Substitutions in a nanobody against an SCP2 domain protein

The target is the SCP2 sterol-binding domain-containing protein from Hydrogenobacter thermophilus.

Target sequence: MKASTDDFLRELKLIAHHMEEAYRSKLESITSPLLLVIRLPDGTDARFVISKRGIKLYQEEQDIPQKIFITYRDFMRVLEKPSRALRYIFEGKIKVVGDYRILMKIFENTL

Starting nanobody, numbered sequentially along the chain: DVQLQASGGGSVQAGGSLRLSCVASQNILNFFFMGWYRQVPGSQRERVALISSDEASYAGSVEGRFTISRDNAKNSIYLQMNNLKPEDSAVYYCRARSGRSYWGQGTQVTVSS

The predicted pose of the binder on its target:
Amino acid sequence: MKASTDDFLRELKLIAHHMEEAYRSKLESITSPLLLVIRLPDGTDARFVISKRGIKLYQEEQDIPQKIFITYRDFMRVLEKPSRALRYIFEGKIKVVGDYRILMKIFENTL
Amino acid sequence: DVQLQASGGGSVQAGGSLRLSCVASQNILNFFFMGWYRQVPGSQRERVALISSDEASYAGSVEGRFTISRDNAKNSIYLQMNNLKPEDSAVYYCRARSGRSYWGQGTQVTVSS
């Protein structure tokens, strides 16, 4: 209601900053970047690159074959309870694209 | 469950200062961010300031006048409000965000000209 695309992006940037600090050593072990695409409640997308450099907004000139698609609401529910991630993949709430071997390594280090 | 207790509101003249406090019932390092919002009757709540670790952001209307801060040991955030204007009059709410949002009860700020 009072939230706009800009407000959701501000919140996601703050979350990204928190996660960079909380998971710094795990991020540094990442060998291939991951694109996280979050569908915002207004129907637009927020895109973040997760890599050893951190969790940064996506620059369109970068091709990232490993991708995760999720809605804002489901993303927040996974952040609250990470065990939901596997269930949401089975339910189709999380779409995973790319080399599953690379994605499995990232999930093992995070989950 | 998470409880947030906001305090520090009151009446001041324009140009004055107030400091709001918000105490959380659990470790604030567990939240992705916390912040202050305000609402006048008949309007939607608006963001005033957010803080995550040491990074803060502000609404344009308060930047340079308000400062948000954190005290992890006291599980608290604060809003230092300087050079207050009548248009800052509102009920101020504390918010904490994890996978869900938690809101405190409001504290009234009234700035008279």
């Amino acid at each position: 209601m009072k939230a706009s695309t800009d407000d959701f992006l501000r919140e996601l940037k703050l979350i990204a900053h928190h996660m960079e600090e909380a998971y710094r050593s795990k991020l540094e072990s990442i060998t291939s970047p991951l694109l996280l695409v979050i569908r915002l409640p207004d129907g637009t997308d927020a895109r973040f690159v997760i890599s050893k450099r951190g969790i940064k907004l996506y620059q369109e000139e970068q091709d990232i074959p490993q991708k995760i698609f999720i809605t804002y609401r489901d993303f927040m529910r996974v952040l609250e309870k990470p065990s939901r991630a596997l269930r949401y993949i089975f339910e189709g709430k999380i779409k995973v694209v790319g080399d599953y071997r690379i994605l499995m390594k990232i999930f093992e280090n995070t989950l | 469950d998470v409880q947030l207790q906001a305090s520090g509101g009151g009446s001041v003249q324009a140009g004055g200062s107030l400091r709001l406090s918000c105490v959380a019932s659990q470790n604030i390092l567990n939240f992705f961010f916390m912040g202050w919002y305000r609402q006048v009757p008949g309007s939607q709540r608006e963001r005033v300031a957010l803080i995550s670790s040491d990074e803060a952001s502000y609404a344009g209307s308060v930047e340079g006048r308000f400062t948000i801060s954190r005290d992890n040991a006291k599980n608290s955030i604060y809003l230092q409000m300087n050079n207050l204007k009548p248009e800052d009059s509102a009920v101020y709410y504390c918010r904490a965000r994890s996978g869900r949002s938690y809101w405190g009860q409001g504290t009234q700020v009234t700035v008279s000209s």

All structures here are predicted, and every binding outcome is computed from them rather than measured.

Step 1. The binder receives Phe31→Trp/Ser98→Arg. Phe31, in CDR1, grazes the target's His18, while Ser98, in CDR3, has no lasting contact. With both substitutions in place, predicted binding falls. The variant has no reliable modelled pose, so contacts cannot explain the loss, and neither of the larger side chains can be singled out. The starting design remains the incumbent, the best design so far.

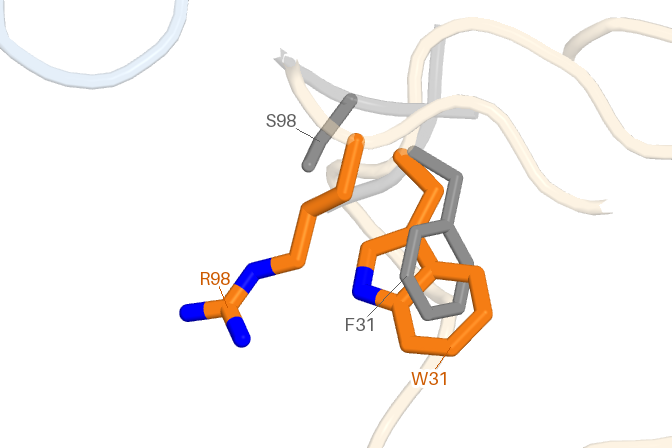
Phe31→Trp/Ser98→Arg, with old side chains in gray and new ones in orange; target residues, blue in the close-ups, are too distant to appear here. Here and below, any dashes link polar atoms that lie close in one sampled model; some don't hold up in repeat predictions, and the text doesn't count them.

Step 2. Ser57→Asp changes a CDR2 residue that only brushes the target's Arg10. With this substitution, the predicted association of binder and target improves greatly. Asp57 lies against Arg10 and forms a salt bridge with it, and this pairing of opposite charges probably drives the gain. Elsewhere, the binder's Arg47 stops leaning on Arg10 and gains a salt bridge to the target's Asp6, and the backbone of its Phe31 hydrogen-bonds to His18. The binder's Asp54 also comes near the like-charged Glu21 of the target. This variant becomes the incumbent.

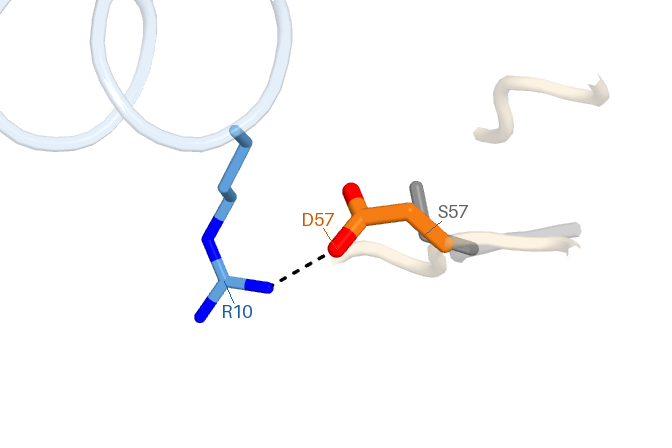
Ser57→Asp beside the target's Arg10.

Step 3. Phe33→His alters a CDR1 ring that rests against the target's Glu11, Leu14 and Ile15. Think of it as a large downgrade to predicted binding. His33 still meets Glu11 and Leu14 but no longer reaches Ile15, and the binder's Phe31 loses its backbone hydrogen bond to His18. A smaller, more polar ring is probably a poor cover for this hydrophobic stretch of helix. Phe33 stays.

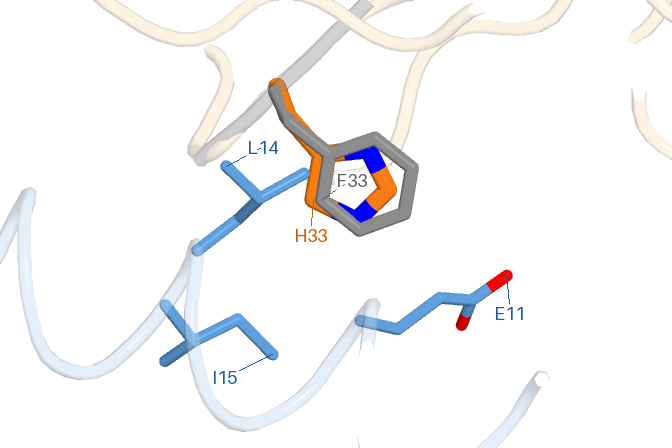
Phe33→His with the target's Glu11, Leu14 and Ile15.

Step 4. Next comes Phe32→Leu/Ser52→Ala. Phe32, in CDR1, nestles among the target's Ile15, His18, Met19 and Leu79; Ser52, in CDR2, touches the target's Leu14 and hydrogen-bonds to its backbone. The variant's predicted affinity roughly matches the incumbent's. Leu32 loses only Met19, and Ala52 still touches Leu14 but has no hydroxyl for the hydrogen bond. The binder's Ser53 loses a hydrogen bond to the target's Glu21, while its Asp54 moves away from that same acid. Relieved repulsion may offset the losses, though the separate effects are unknown. The incumbent is unchanged.

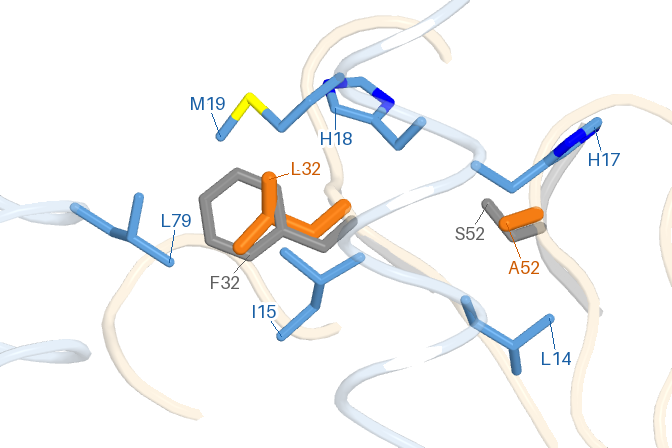
Phe32→Leu/Ser52→Ala with the target's Leu14, Ile15, His17, His18, Met19 and Leu79.

Step 5. Arg95→Lys exchanges one positive side chain for another in CDR3, where Arg95 forms a salt bridge with the target's Glu11. With lysine in place, computed binding drops. The salt bridge survives, so the contacts offer no clear explanation. Arginine's broad, flat guanidinium group may engage the carboxylate better than lysine's single amine does. Arg95 is retained.

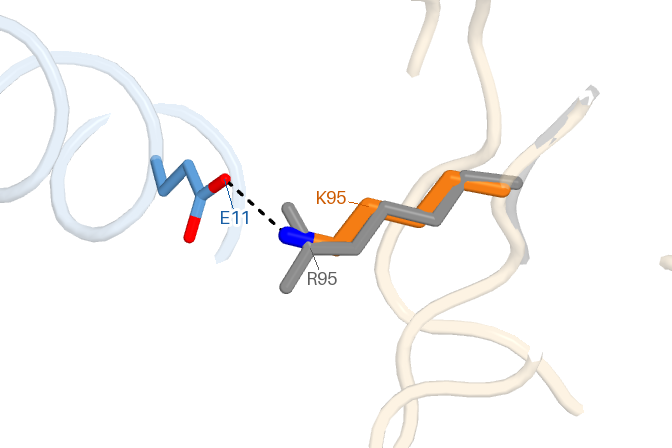
Arg95→Lys opposite the target's Glu11.

Step 6. Glu55→Leu replaces a CDR2 acid that lies against the target's His17 and hydrogen-bonds to it. With this substitution, the modelled association seems to improve. Leu55 gives up the hydrogen bond but stays against His17 and also reaches the target's Leu14. Burying more of that nonpolar surface is plausibly worth more than the polar contact it replaces. The variant, carrying Leu55 and Asp57, is the new incumbent.

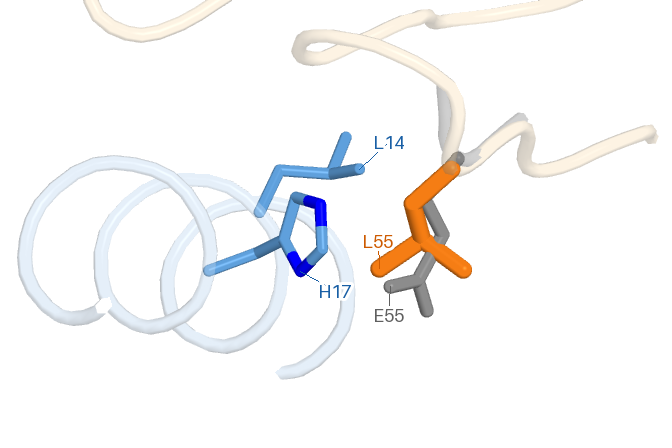
Glu55→Leu with the target's Leu14 and His17.

Step 7. Phe32→Val shortens the CDR1 side chain that sits among the target's Ile15, His18, Met19 and Leu79. Think of this as a downgrade to expected binding. Val32 no longer reaches Met19, and the binder's Arg97 gains a salt bridge to the target's Glu11 and a hydrogen bond to its Tyr72 without making up the difference. Leucine also lost Met19 in step 4, where the pair was neutral, so that contact may not be the whole story. Valine probably fills too little of the space. Phe32 stays.

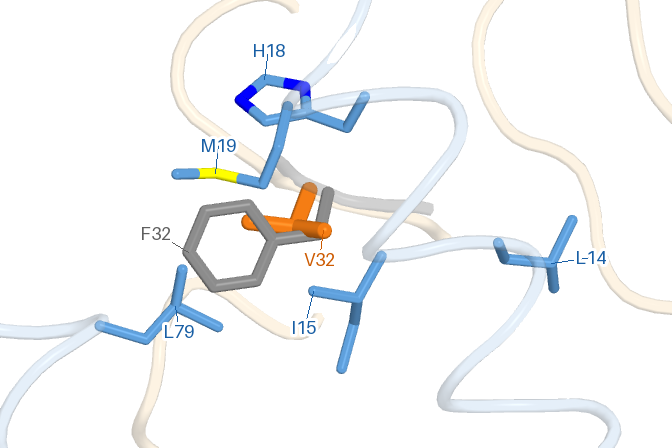
Phe32→Val with the target's Leu14, Ile15, His18, Met19 and Leu79.

Step 8. Asn30→Arg/Ser98→Thr changes a residue in CDR1 and another in CDR3, neither in steady contact with the target. The variant's predicted affinity is higher than the incumbent's. Arg30 just grazes the target's His18, while Thr98 hydrogen-bonds to its Glu80. The backbone of the binder's Gly99 also bonds to Glu80, and its Arg97 bonds to the target's Tyr72. A better-anchored CDR3 is a plausible reason, but the gain belongs to the pair, since neither substitution is tested alone. Both enter the incumbent.

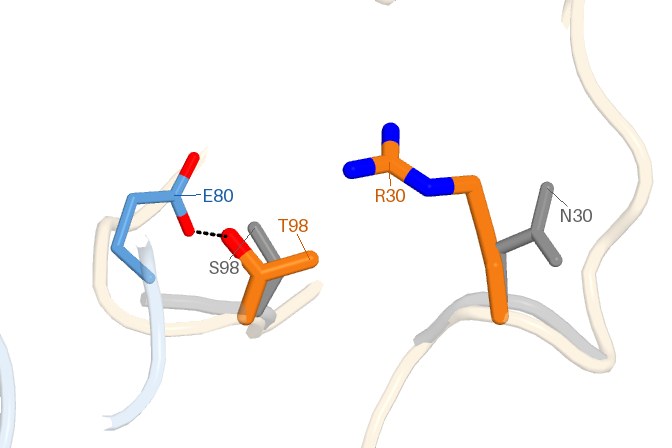
Asn30→Arg/Ser98→Thr with the target's Glu80.

Step 9. Phe33→His is now applied to the updated incumbent, where the binder's Phe33 still covers the target's Glu11, Leu14 and Ile15. With histidine in place, predicted binding falls, though less steeply than in step 3. Ile15 is again left out of reach. Seeing the same loss in two backgrounds supports the inference that this position needs a full hydrophobic ring. The substitution is discarded.

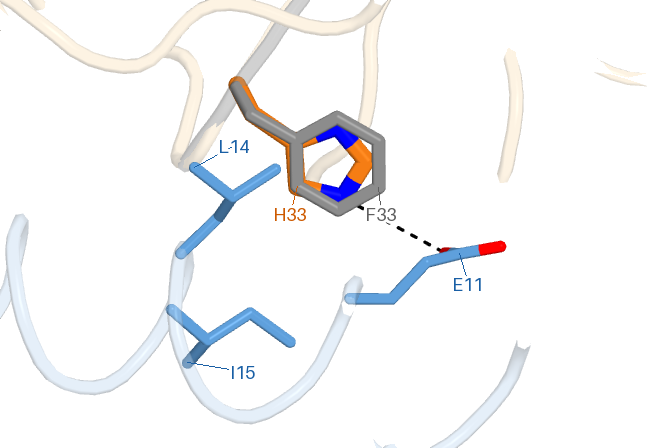
Phe33→His alongside the target's Glu11, Leu14 and Ile15.

Step 10. Asp57→Glu/Gly99→Met lengthens the CDR2 acid paired with the target's Arg10 and adds a side chain to the CDR3 glycine whose backbone bonds to the target's Glu80. With this pair, the predicted association deteriorates sharply. Glu57 forms salt bridges with the target's Arg10 and Lys13 and touches Leu14, but no longer lies snugly against Arg10. Met99 rests on Glu80, yet both the backbone bond and the binder's Thr98 bond to that acid disappear. New contacts from the binder's Phe32 to Met76 and its Arg97 to Glu11 do not compensate. The broken CDR3 hydrogen bonds may be the cost, although either substitution could be responsible. Neither is kept.

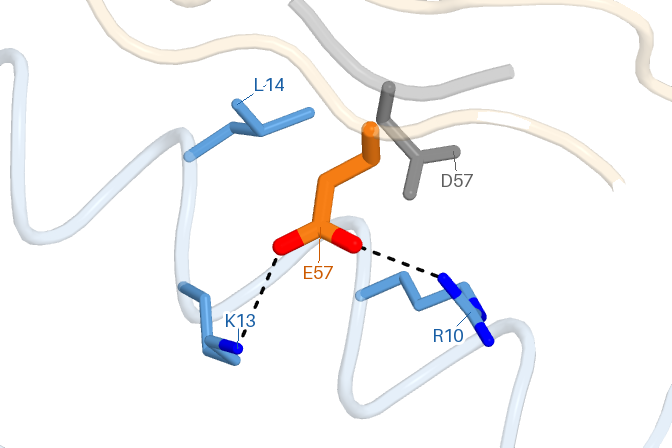
Asp57→Glu with the target's Arg10, Lys13 and Leu14.

Step 11. Leu55→Phe puts an aromatic ring in CDR2 where leucine touches the target's Leu14 and His17. Think of the ring as a downgrade to modelled binding. Phe55 has the same partners, so the contacts do not account for the decline. Since leucine outranks both glutamate and phenylalanine here, the site may prefer a nonpolar side chain of moderate size. Leu55 is retained.

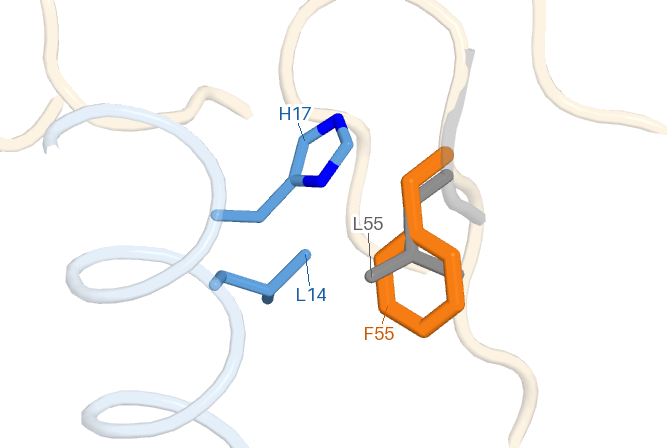
Leu55→Phe with the target's Leu14 and His17.

Step 12. Tyr58→Arg/Tyr102→Arg replaces two binder tyrosines at the fringe of the interface. Tyr58, in CDR2, skims the target's Arg10, and Tyr102, in CDR3, skims its Glu80. The variant's computed affinity is far below the incumbent's. No dependable pose emerges, so any reason is speculative: Arg58 might repel Arg10, or the tyrosines might support the binder's own loops. Both tyrosines stay.

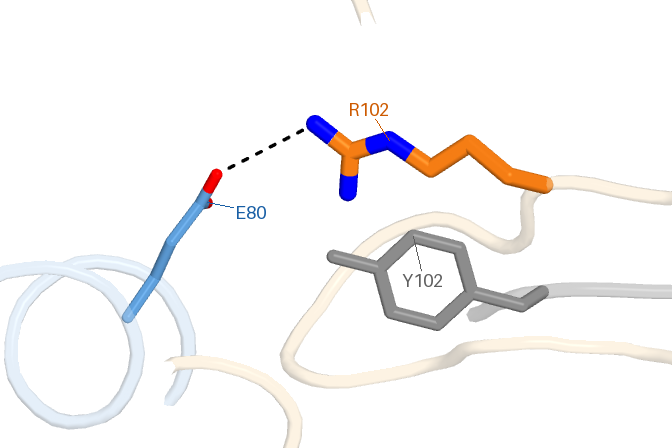
Tyr102→Arg near the target's Glu80.

Step 13. Asp54→Leu removes a CDR2 acid that hydrogen-bonds to the target's His17 but also sits near the negative charge of its Glu21. With leucine in place, predicted binding falls steeply. The complex cannot be modelled with confidence, leaving no new contacts to inspect. The hydrogen bond, or aspartate's role in shaping the loop, may matter more than the repulsion, even though leucine helps at the neighboring position. The incumbent keeps Asp54.

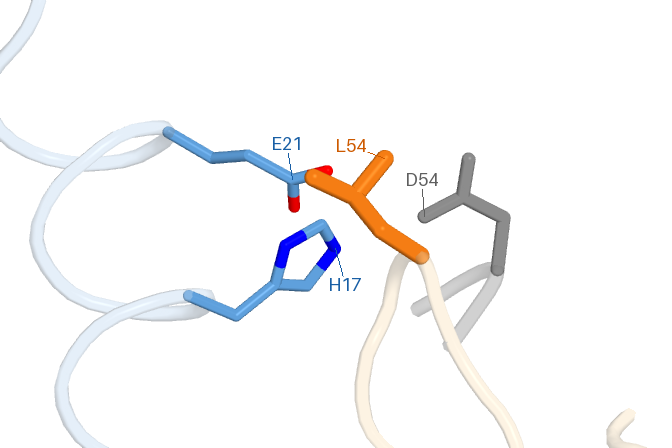
Asp54→Leu laid onto the earlier design's pose, with the target's His17 and Glu21.

Step 14. Phe32→Trp enlarges the CDR1 ring that contacts the target's Ile15, His18, Met19 and Leu79. With tryptophan, the modelled association seems to weaken. Trp32 keeps all those partners, but hydrogen bonds vanish between the binder's Phe31 backbone and His18, and between its Ser52 and the backbone of the target's Leu14. The larger ring may push the surrounding loops out of position. Together with the valine result, this suggests a site suited to an intermediate size. Phe32 remains.

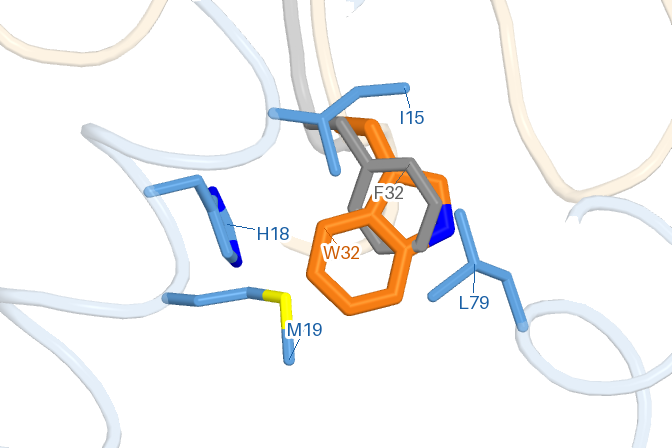
Phe32→Trp among the target's Ile15, His18, Met19 and Leu79.

Step 15. Phe31→Leu changes a CDR1 residue that hydrogen-bonds to the target's His18 through its backbone. Think of it as neutral for predicted binding. Leu31 makes the same bond, which probably explains the tolerance, since a backbone contact does not require the ring. Elsewhere, the binder's Arg45 comes to touch the target's Met1, and its Arg97 loses the bond to Tyr72. With no clear gain, the incumbent stands.

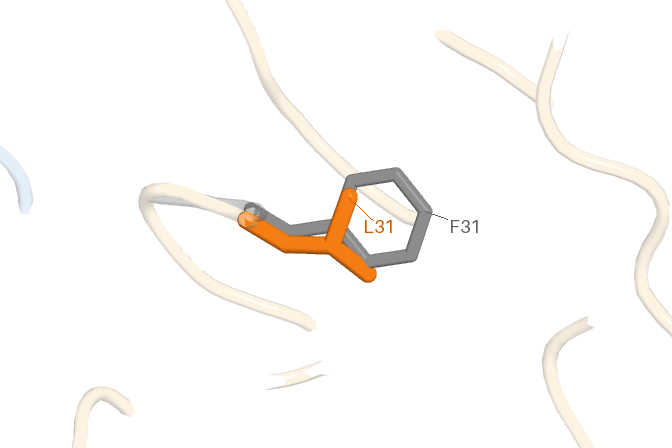
Phe31→Leu, with no target residue near enough to be drawn.

Step 16. Leu50→Arg introduces a charge at a CDR2 position that rests against the target's Leu14. The variant's predicted affinity is much lower than the incumbent's. Arg50 still touches Leu14 and forms salt bridges with the target's Asp7 and Glu11. However, the binder's Asp57 loses its salt bridge to Arg10, and its Arg97 loses the bond to Tyr72. The new charge probably upsets an existing network in which the binder's Arg47 and Arg95 already serve those acids. Leu50 stays.

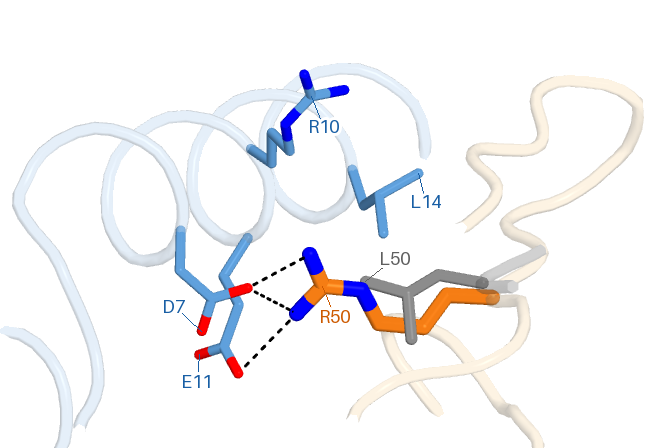
Leu50→Arg with the target's Asp7, Arg10, Glu11 and Leu14.

Step 17. Phe33→Met places a flexible nonpolar chain where the CDR1 ring covers the target's Glu11, Leu14 and Ile15. With methionine in place, expected binding drops sharply. Met33 touches only Glu11, and a new salt bridge from the binder's Arg97 to that acid does not rescue it. Methionine and histidine both lose Ile15, suggesting that the position needs phenylalanine's broad shape as well as its hydrophobicity. The incumbent is unchanged.

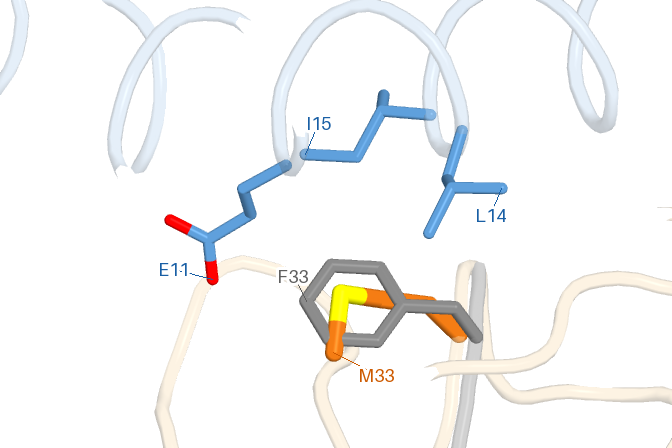
Phe33→Met with the target's Glu11, Leu14 and Ile15.

Step 18. Thr98→His swaps out the CDR3 residue that hydrogen-bonds to the target's Glu80. With histidine, the computed association seems to deteriorate. His98 only brushes the target's Leu79 and Glu80, and the backbone of the binder's Gly99 also lets go of Glu80, although its Arg97 gains a salt bridge to Glu11. Threonine's compact side chain probably positions both its hydroxyl and the adjacent backbone better than the ring can. Thr98 is kept.

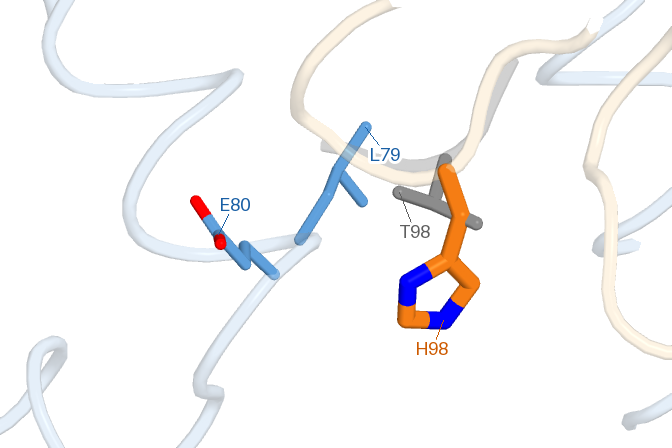
Thr98→His with the target's Leu79 and Glu80.

The best design overall is the incumbent from step 8, carrying Asn30→Arg/Glu55→Leu/Ser57→Asp/Ser98→Thr. Its interface is modelled with confidence, and it is predicted to bind far better than the starting nanobody.

Final sequence: DVQLQASGGGSVQAGGSLRLSCVASQNILRFFFMGWYRQVPGSQRERVALISSDLADYAGSVEGRFTISRDNAKNSIYLQMNNLKPEDSAVYYCRARTGRSYWGQGTQVTVSS

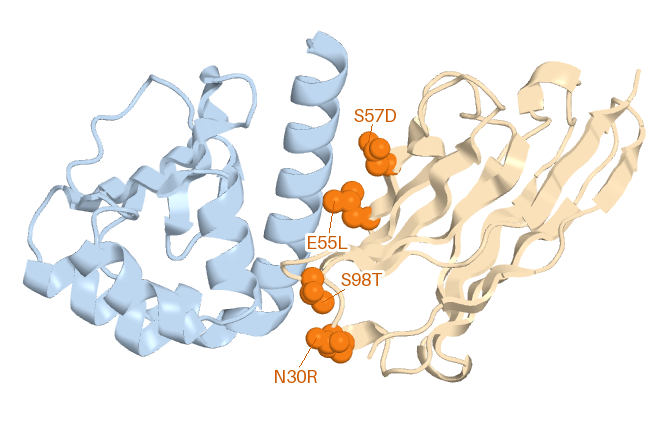
The final complex, with the target in pale blue, the binder in pale orange and the side chains that differ from the start as orange spheres.

The predictions favor a binder that covers the target's helical patch at Leu14, Ile15, His18, Met19 and Leu79 with well-fitted nonpolar side chains. On the binder, that means phenylalanine at 32 and 33 and leucine at 50 and 55. Position 31 contributes through its backbone and accepts leucine as well as phenylalanine.

Around that core, they favor matched polar partners. The binder's Asp57 pairs with the target's Arg10 and brings the largest predicted gain, while its Arg95 meets Glu11 and its framework Arg47 meets Asp6 and Asp7. The binder's Asp54 bonds to His17 and is worth keeping despite the nearby Glu21. In CDR3, Thr98 and the Gly99 backbone hold the target's Glu80, though threonine's benefit over serine is seen only together with Arg30.

The predictions argue against histidine or methionine at binder position 33, valine or tryptophan at 32, arginine at 50, leucine at 54, phenylalanine at 55, lysine at 95 and histidine at 98. They also disfavor the pairs Phe31→Trp/Ser98→Arg, Asp57→Glu/Gly99→Met and Tyr58→Arg/Tyr102→Arg. Above all, they favor preserving the close fit and the established polar links over adding bulk or extra salt bridges that disturb them.